A binder for this site on the transcriptional repressor NrdR of Synechococcus sp. faces a mixed chemical problem: nonpolar side chains on the target's helices lie beside charged and polar groups, which are costly to bury without partners. Nanobody variants were compared against this surface. All structures and outcomes were computed predictions, and none was measured in a laboratory.

Target sequence: MQCPSCQNTDSRVLESRAADGGRSVRRRRECLNCEFRFTTYERVETVPITVIKRNGNREIFSRSKLLHGLNRACEKTGLDTSRLESLVEELELRLQQRTGKEVSSTEIGEFVLRDLKQISEVAYIRFASVYRQFRGIDDFVSTLETLNADQEQNHLATVR

Starting nanobody sequence: QGQLVESGGGLVQPGGSLRLSCADAGDTFSRSVMAWYRQAPGKERELVARINIFLSTDYADFVKGRFTISRDNAKSTLYLQMNSLKPEDTAMYYCAREDFITLSPDYWGQGTRVTVSA

The predicted pose of the binder on its target:
């Protein structure tokens, strides 16, 4: 780390502590050449994530747009908005960890469906019908039957 | 496919009403987020209203309760009821089919012109 005063690259760390809720590390440094003290921050690099839409077009991932669409699709399902916010934050974090910064809208939908299935069957069905474009009545009925079986199993598990 | 055809535009006096229609000849209407956009002379296109398959709606702030978006999946038709029209509403109005994840238009209609003047 180059000293701001004398440009020597040798310094020692006097103190390190978490900053920004653990998303960065603040370090207090002292130059070994001139003893000038300075502060540095270390952060994980974030880059724009590209969404490949079903029509093949590309757009920058927007957390706020995804969250807005989910809130509208999950209206009147009883699902807590804060749970949707947490879901989208976790998704964005996982996207930033990928080697390539590209994701299909289909992949995003699958991540969301997995979490929604555990949180709300109604929200899951609503989102699935928009995301997967059911091919016919049999496909839609099969999805409902899977949810009903899961509900009955969970209901029986809570009888004690 | 991308065959969205708007109709119902025209010349109207301030305070008047118009009902815009958008016929979708494609086979995905009932499973799509649909929207109306407008573009006034010299301005960028802007969202007017959006409606998802569960009939949940979004309106731009400038609508202020004057417009109502609706859809009829049986007829594959999107509507915009426009009441209390103002000269500022003068624009080309476009129907759009949107990607649910990005909430951005994938397909556009040709547009229908709305002119509000005395």
């Amino acid at each position: 780390m180059q000293c701001p005063s004398c440009q020597n690259t040798d310094s020692r760390v006097l103190e390190s502590r978490a900053a920004d809720g653990g998303r960065s590390v603040r370090r207090r440094r002292e130059c070994l050449n001139c003893e000038f003290r300075f502060t540095t921050y270390e952060r994980v690099e974030t880059v724009p994530i590209t969404v490949i839409k079903r029509n093949g077009n590309r757009e920058i991932f927007s957390r706020s747009k995804l969250l807005h669409g989910l809130n509208r699709a999950c209206e009147k399902t009883g699902l807590d908005t804060s749970r949707l916010e947490s879901l989208v934050e976790e998704l964005e974090l996982r996207l930033q960890q990928r080697t390539g910064k590209e994701v299909s809208s289909t992949e995003i939908g699958e991540f969301v469906l997995r979490d929604l299935k555990q949180i709300s069957e109604v929200a899951y069905i609503r989102f699935a019908s928009v995301y997967r474009q059911f091919r016919g009545i049999d496909d839609f009925v099969s999805t409902l039957e899977t949810l009903n079986a899961d509900q009955e199993q969970n209901h029986l598990a809570t009888v004690r | 496919q991308g065959q969205l055809v708007e109709s119902g535009g025209g010349l109207v006096q301030p305070g008047g009403s118009l009902r815009l229609s958008c016929a979708d000849a494609g086979d995905t209407f009932s499973r799509s987020v649909m929207a109306w956009y407008r573009q006034a002379p010299g301005k960028e296109r802007e969202l007017v209203a959006r409606i998802n398959i569960f009939l949940s709606t979004d309106y731009a702030d400038f609508v202020k309760g004057r417009f109502t978006i609706s859809r009829d999946n049986a007829k594959s038709t999107l509507y915009l009821q426009m009441n209390s029209l103002k000269p500022e509403d003068t624009a080309m109005y476009y129907c759009a089919r949107e990607d649910f994840i990005t909430l951005s238009p994938d397909y556009w209609g040709q547009g229908t012109r709305v002119t509000v003047s005395a």

Residues are numbered sequentially along each chain, without an antibody numbering scheme. The starting binder met the target through Arg31 in CDR1, its first binding loop, and through stretches of CDR2 and CDR3. Each trial was built on the running best, initially this design, and mutations were carried forward only where stated.

Trial 1 put glutamine in place of Phe54, a CDR2 residue lying against the target's Ala73, Arg126 and Val130. Relative to the running best, predicted binding deteriorated. Gln54 reached only Val130, and the binder's Ser56 lost its hold on target Arg72. A flexible amide probably could not span these helical residues as the broad ring had.

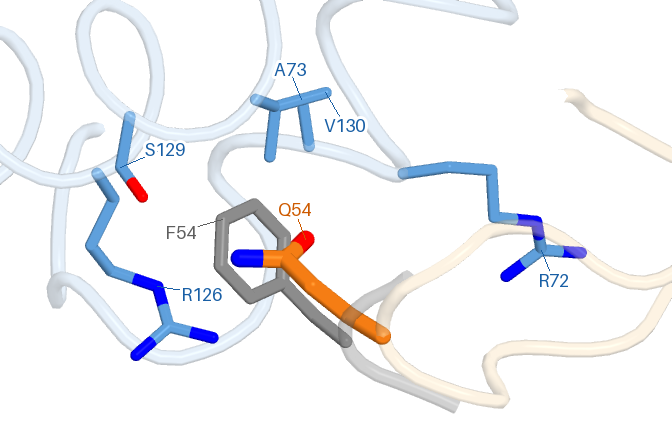
Glutamine (orange) in place of Phe54 (gray), with target Arg72, Ala73, Arg126 and Val130 (blue). Throughout, dashed lines are the polar contacts of just the one model drawn; the text counts only contacts that most of the models share.

Trial 2 put isoleucine in place of Phe100, whose ring extended from CDR3 to the target's Gly69, Ala73, Phe127 and Val130. Computed affinity was maintained, approximately. Ile100 touched target Gly69 and Tyr131, and the binder's Asp99 and Ile101 backbone gained hydrogen bonds to that tyrosine. These may have offset the lost ring contacts.

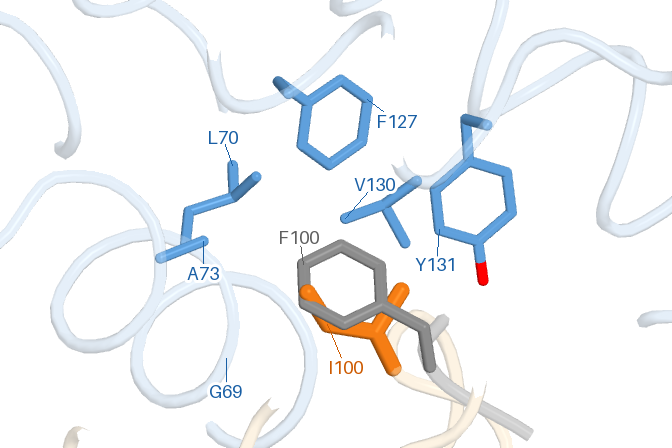
Isoleucine in place of Phe100, with target Gly69, Ala73, Phe127, Val130 and Tyr131.

Trial 3 put serine in place of Arg31, which rested on Gln133 in a target loop. The variant was expected to bind about as well as the running best. Ser31 only grazed target Ser129 and Val130, suggesting that the long, charged arginine had contributed little.

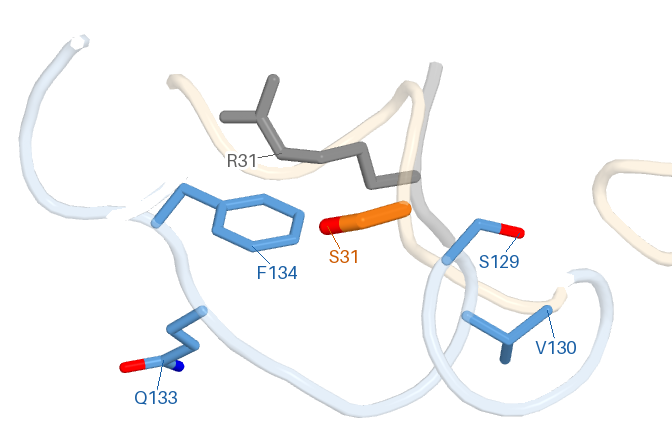
Serine in place of Arg31, with target Ser129, Val130, Gln133 and Phe134.

Trial 4 put serine in place of Ile53, a CDR2 residue contacting the target's helical Ser129 and Val130. The variant was predicted to associate more readily and became the running best, carrying Ser53 forward. The serine merely brushed Val130, so added contacts did not explain the gain. The branched isoleucine may have been too bulky beside this helix.

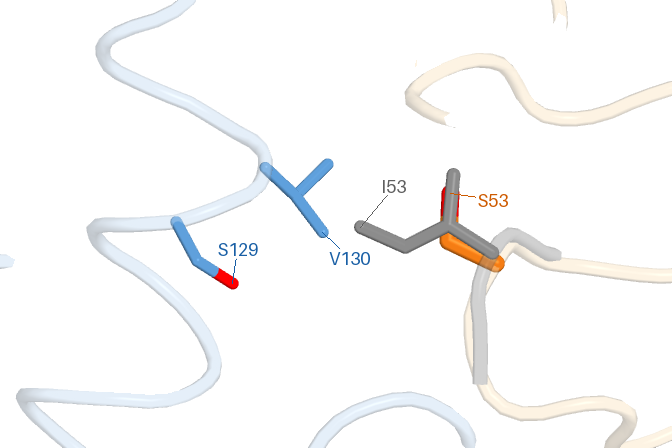
Serine in place of Ile53, with target Ser129 and Val130.

Trial 5 put isoleucine in place of Phe100, which now touched the target's Gly69, Leu70, Ala73 and Phe127. Modelled binding persisted essentially unchanged. Ile100 lay against target Phe127 and Val130, while the binder's Arg31 gained hydrogen bonds to the target backbone at Gln133 and Phe134. Contacts with target Leu66 and Ala73 lapsed, so gains and losses may have balanced.

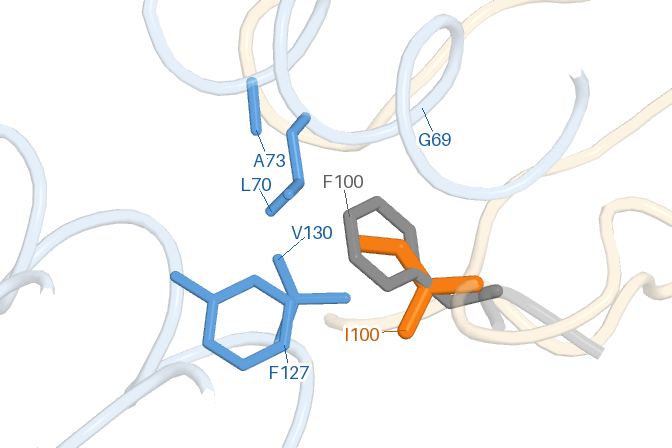
Isoleucine in place of Phe100, with target Gly69, Leu70, Ala73, Phe127 and Val130.

Trial 6 put tyrosine in place of both Thr57 and Asp58 in CDR2. Thr57 had skimmed target Arg72, while Asp58 formed a salt bridge with it and a hydrogen bond to target His68. Predicted affinity decreased sharply. The binder could not be placed reliably, leaving its new contacts unknown. Loss of the charge pair was a plausible cause, but could not be separated from the bulk of either ring.

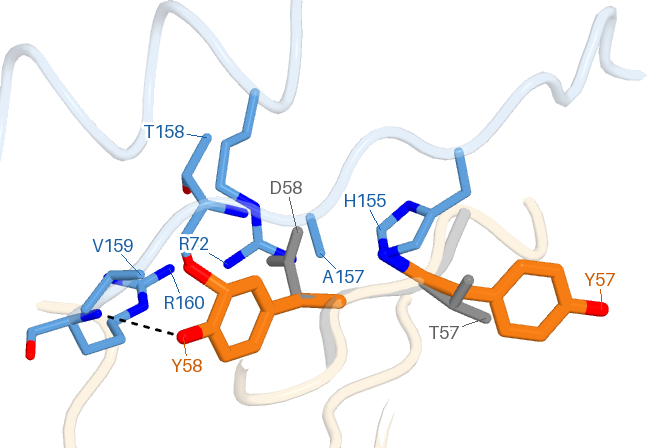
Tyrosine in place of Thr57 and Asp58, with the previous binder overlaid on the new pose and target Arg72, His155 and Arg160 drawn.

Trial 7 put serine in place of Arg31, which still leaned on target Gln133 in the Ser53 design. Relative to the running best, the variant was predicted to bind about the same. Ser31 hydrogen-bonded to the backbone of target Gln133 and Phe134, and the binder's Asp27 formed a salt bridge with target Arg135. The binder's Phe54 and Ile101 lost some packing, which perhaps cancelled the closer fit of CDR1.

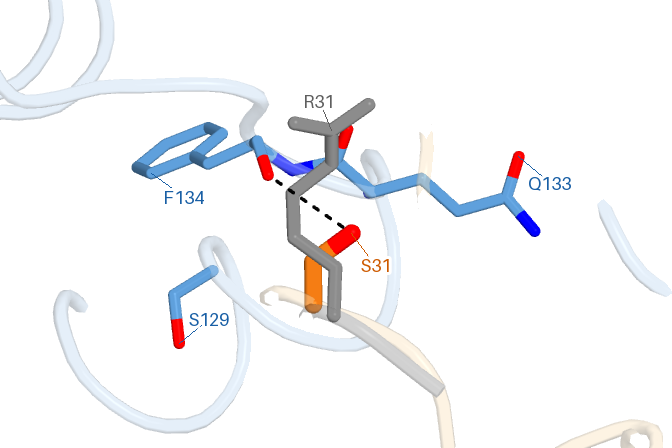
Serine in place of Arg31, with target Ser129, Gln133 and Phe134.

Trial 8 put glutamine in place of both Asn52 in CDR2 and Asp106 in CDR3. Asn52 had hydrogen-bonded to the backbone of target Arg72, while Asp106 made a salt bridge with target Lys53 and a hydrogen bond to target Asn55. The variant was computed to associate far less readily. No dependable binding arrangement emerged. Lengthening the amide may have spoiled its bond geometry, and removing the acid eliminated a charge pair, but neither effect was isolated.

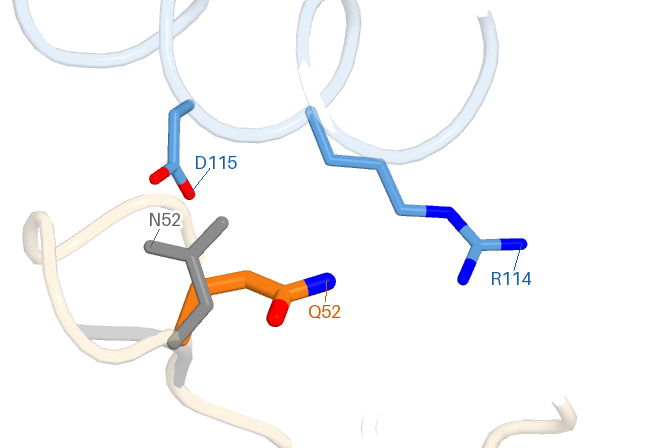
Glutamine in place of Asn52, with the previous binder overlaid on the new pose and target Arg114 and Asp115 drawn.

Trial 9 put histidine in place of Thr28, which grazed target Gln133 from CDR1, and asparagine in place of Ser56, which hydrogen-bonded from CDR2 to target Glu75 and the Arg72 backbone. Predicted binding stayed about level. His28 found no lasting partner, while Asn56 lost the backbone bond but still touched Arg72 and bonded to Glu75. Another small hydrogen-bond donor apparently served much the same role.

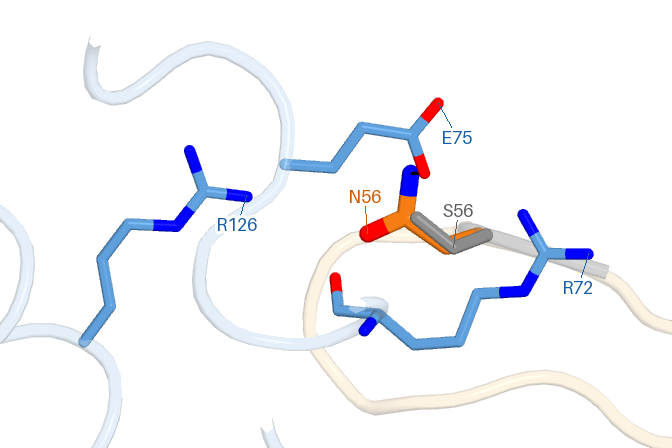
Asparagine in place of Ser56, with target Arg72, Glu75 and Arg126.

Trial 10 put glutamine in place of Phe100 and leucine in place of Tyr107, both in CDR3. Phe100 had covered target Gly69, Leu70, Ala73 and Phe127, whereas Tyr107 made no consistent contact. Modelled affinity decreased. Gln100 touched target Phe127 and Val130 and hydrogen-bonded to the Gly69 backbone, Leu107 remained unengaged, and the binder's Asp106 lost its salt bridge. Burying an amide among nonpolar groups may have been costly, although an indirect effect of Leu107 was not excluded.

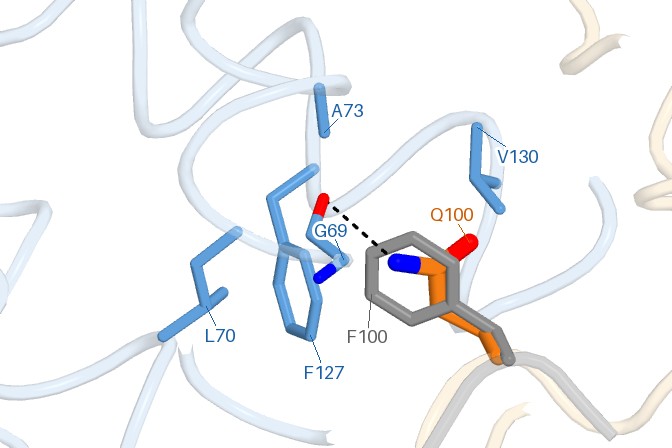
Glutamine in place of Phe100, with target Gly69, Ala73, Phe127 and Val130.

Trial 11 put aspartate in place of Phe54, which spanned target Ala73, Arg126 and Val130, and glutamine in place of Thr57, which lightly touched target Arg72. The variant was expected to bind far worse than the running best. Its position on the target was too uncertain to assign contacts. Losing the ring probably mattered, as in trial 1, but the added charge and Gln57 could also have contributed.

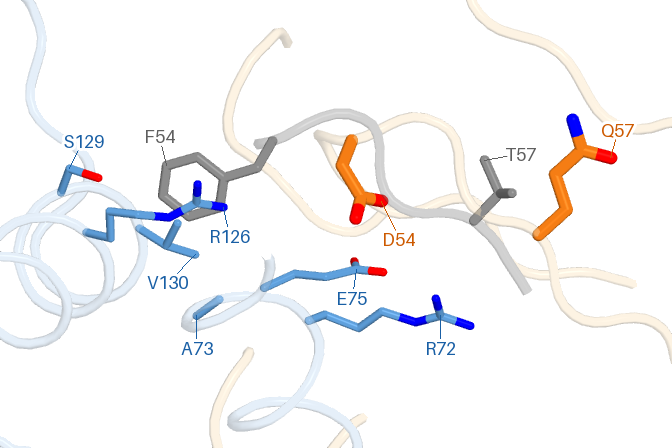
Aspartate in place of Phe54 and glutamine in place of Thr57, with target Arg72, Ala73, Arg126 and Val130.

Trial 12 put glutamine in place of Asn52, a partner of the target's Arg72 backbone, and arginine in place of Thr102, a CDR3 residue nestled against Val51, Lys53 and Glu59 on the target's strands. The variant was predicted to associate far less readily. No trustworthy pose was obtained. Arginine may have crowded the strands and repelled the lysine, though Gln52, shared with trial 8, was also a possible cause.

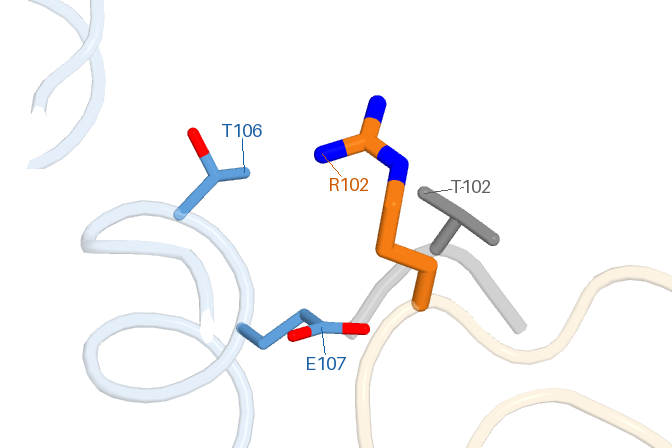
Arginine in place of Thr102, with the previous binder overlaid on the new pose and target Thr106 and Glu107 drawn.

Trial 13 put leucine in place of Arg31, the CDR1 neighbour of target Gln133. Computed binding deteriorated. Leu31 touched target Gln133 and Phe134 without hydrogen bonding, and CDR2 lost contacts with target His68, Arg72 and Ala73. A wholly nonpolar side chain may have been a poor match for the polar backbone of this target loop.

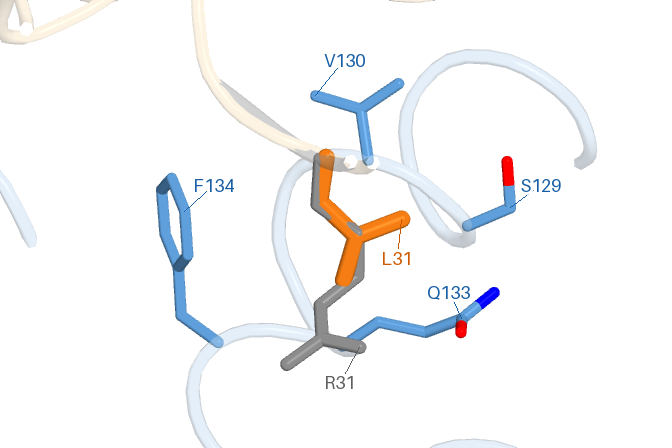
Leucine in place of Arg31, with target Ser129, Val130, Gln133 and Phe134.

Trial 14 put asparagine in place of Arg31, beside target Gln133, and glutamine in place of Leu103, a CDR3 residue lying along target Lys65 and His68. Predicted affinity was roughly maintained. Asn31 hydrogen-bonded to the backbone of target Phe134, and Gln103 contacted target Lys65 and Gly69. Both positions seemed to accommodate an amide, although opposing effects could have cancelled.

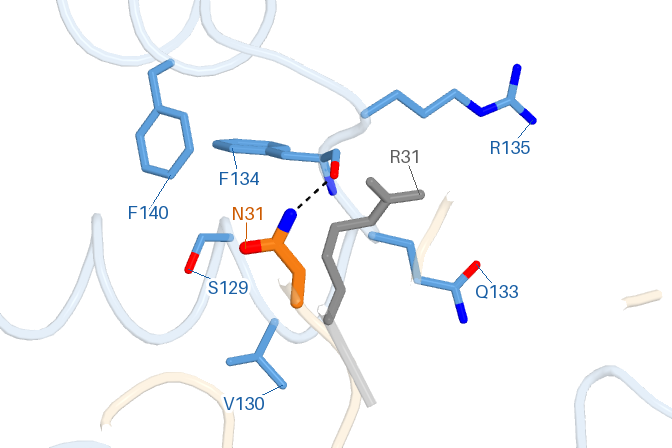
Asparagine in place of Arg31, with target Ser129, Gln133, Phe134 and Arg135.

Trial 15 put serine in place of Arg31, which contacted target Gln133, and proline in place of Ser53, which scarcely reached target Val130. The variant was expected to bind better and became the running best, carrying both mutations forward. Pro53 settled against Val130, Ser31 hydrogen-bonded to the target's Phe134 backbone, and the binder's Asp27 paired with target Arg135. Since Ser31 alone had been neutral in trial 7, the gain probably came from proline, alone or together with that serine. Its compact ring may have added packing while stiffening CDR2.

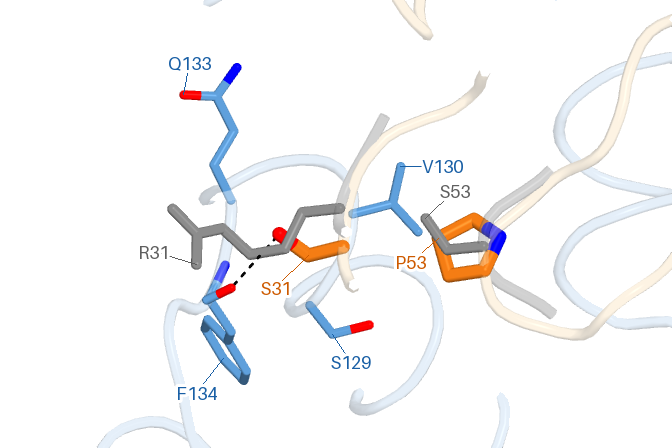
Serine in place of Arg31 and proline in place of Ser53, with target Ser129, Val130, Gln133 and Phe134.

Trial 16 put glutamine in place of Ser104, a CDR3 residue hydrogen-bonded to target Lys53 and Glu59. The variant was modelled as associating less readily than the running best. Gln104 touched Glu59 but made neither bond, and the binder's Phe100 shifted from target Gly69, Leu70 and Ala73 toward Tyr131. The longer side chain probably overshot a spacing suited to a short hydroxyl.

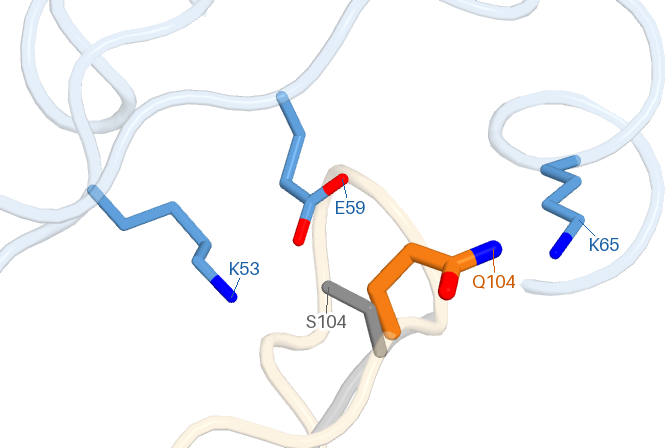
Glutamine in place of Ser104, with target Lys53, Glu59 and Lys65.

Trial 17 put isoleucine in place of Phe100, which now contacted target Gly69, Leu70, Ala73, Phe127 and Val130. Predicted binding improved greatly, and the Ile100 variant became the running best. Ile100 fitted against target Phe127, Val130 and Tyr131, the binder's Ile101 also reached Tyr131, and the backbone of the binder's Thr57 hydrogen-bonded to target Arg72. The same mutation had been neutral in trials 2 and 5, so its benefit apparently depended on Ser31, Pro53 or both. In that setting, a smaller nonpolar residue may have let CDR2 and CDR3 seat more closely.

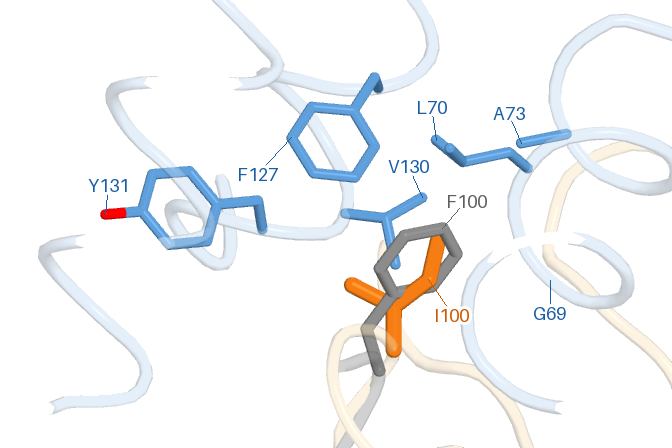
Isoleucine in place of Phe100, with target Gly69, Ala73, Phe127, Val130 and Tyr131.

Trial 18 put threonine in place of Ser31, which touched target Gln133 and Phe134 and hydrogen-bonded to the latter's backbone. Computed affinity remained about the same. Thr31 kept that bond and lay against target Ser129 and Phe134, suggesting that the hydroxyl retained its role and the extra methyl group had room.

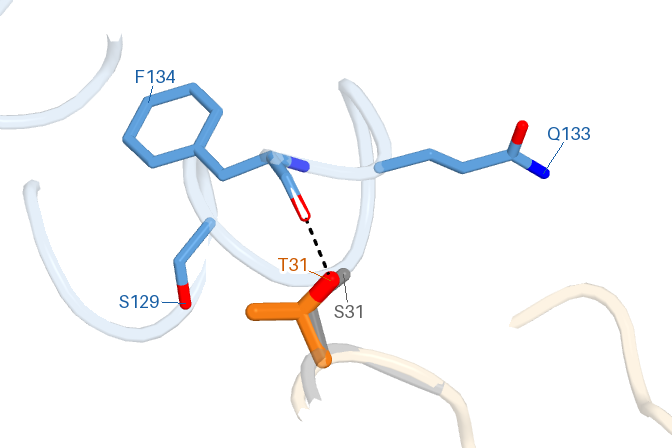
Threonine in place of Ser31, with target Ser129, Gln133 and Phe134.

Trial 19 put lysine in place of Ser31, the partner of the target's Phe134 backbone, and valine in place of Ile101, a CDR3 residue set among target Ser105, Ile108, Phe127 and Tyr131. Relative to the running best, the variant was predicted to bind far worse. Lys31 hydrogen-bonded to target Gln133 instead, Val101 reached neither aromatic ring, and the binder's Ile100 also lost Tyr131. Valine may have left a nonpolar gap and lysine may have displaced CDR1, but their shares remained unresolved.

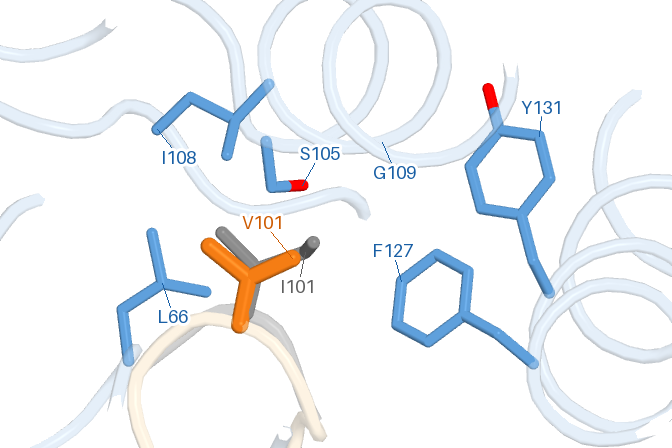
Valine in place of Ile101, with target Ser105, Ile108, Phe127 and Tyr131.

The best design overall was that of trial 17, with serine in place of Arg31, proline in place of Ile53 and isoleucine in place of Phe100. It was predicted to bind far better than the starting nanobody, and its interface was modelled with confidence.

Final nanobody sequence: QGQLVESGGGLVQPGGSLRLSCADAGDTFSSSVMAWYRQAPGKERELVARINPFLSTDYADFVKGRFTISRDNAKSTLYLQMNSLKPEDTAMYYCAREDIITLSPDYWGQGTRVTVSA

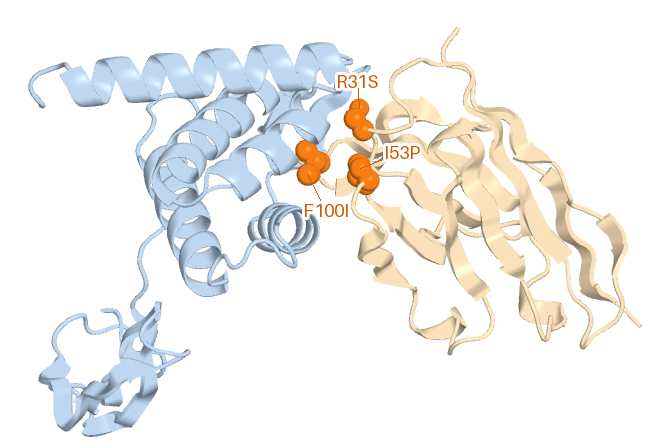
The whole final complex, with the target pale blue, the binder pale orange and the binder's Ser31, Pro53 and Ile100 side chains as orange spheres.

Taken together, the predictions favored a closely fitted nonpolar core against the target's helices. The binder's Phe54 laid an aromatic ring across target Ala73, Arg126 and Val130, with a compact neighbour at position 53, best represented by proline. Isoleucines at binder positions 100 and 101 covered target Phe127 and Tyr131, although Ile100 surpassed phenylalanine only once Ser31 and Pro53 were present.

Around that core, the favored design used short polar side chains. The binder's Asp58 and Asp106 paired with target Arg72 and Lys53 respectively, and its Asn52 and Ser56 bonded to the Arg72 backbone. Its Thr102 fitted against the target's strands, where its Ser104 bridged target Lys53 and Glu59. Binder position 31 accepted several polar residues, with serine or threonine bonding to the target's Phe134 backbone.

The predictions argued against glutamine at binder positions 54 and 104 and leucine at 31. On the less specific evidence of paired mutations, they also argued against removing the acids at binder positions 58 and 106, enlarging 52, 57 or 102, making 100 polar and shortening 101.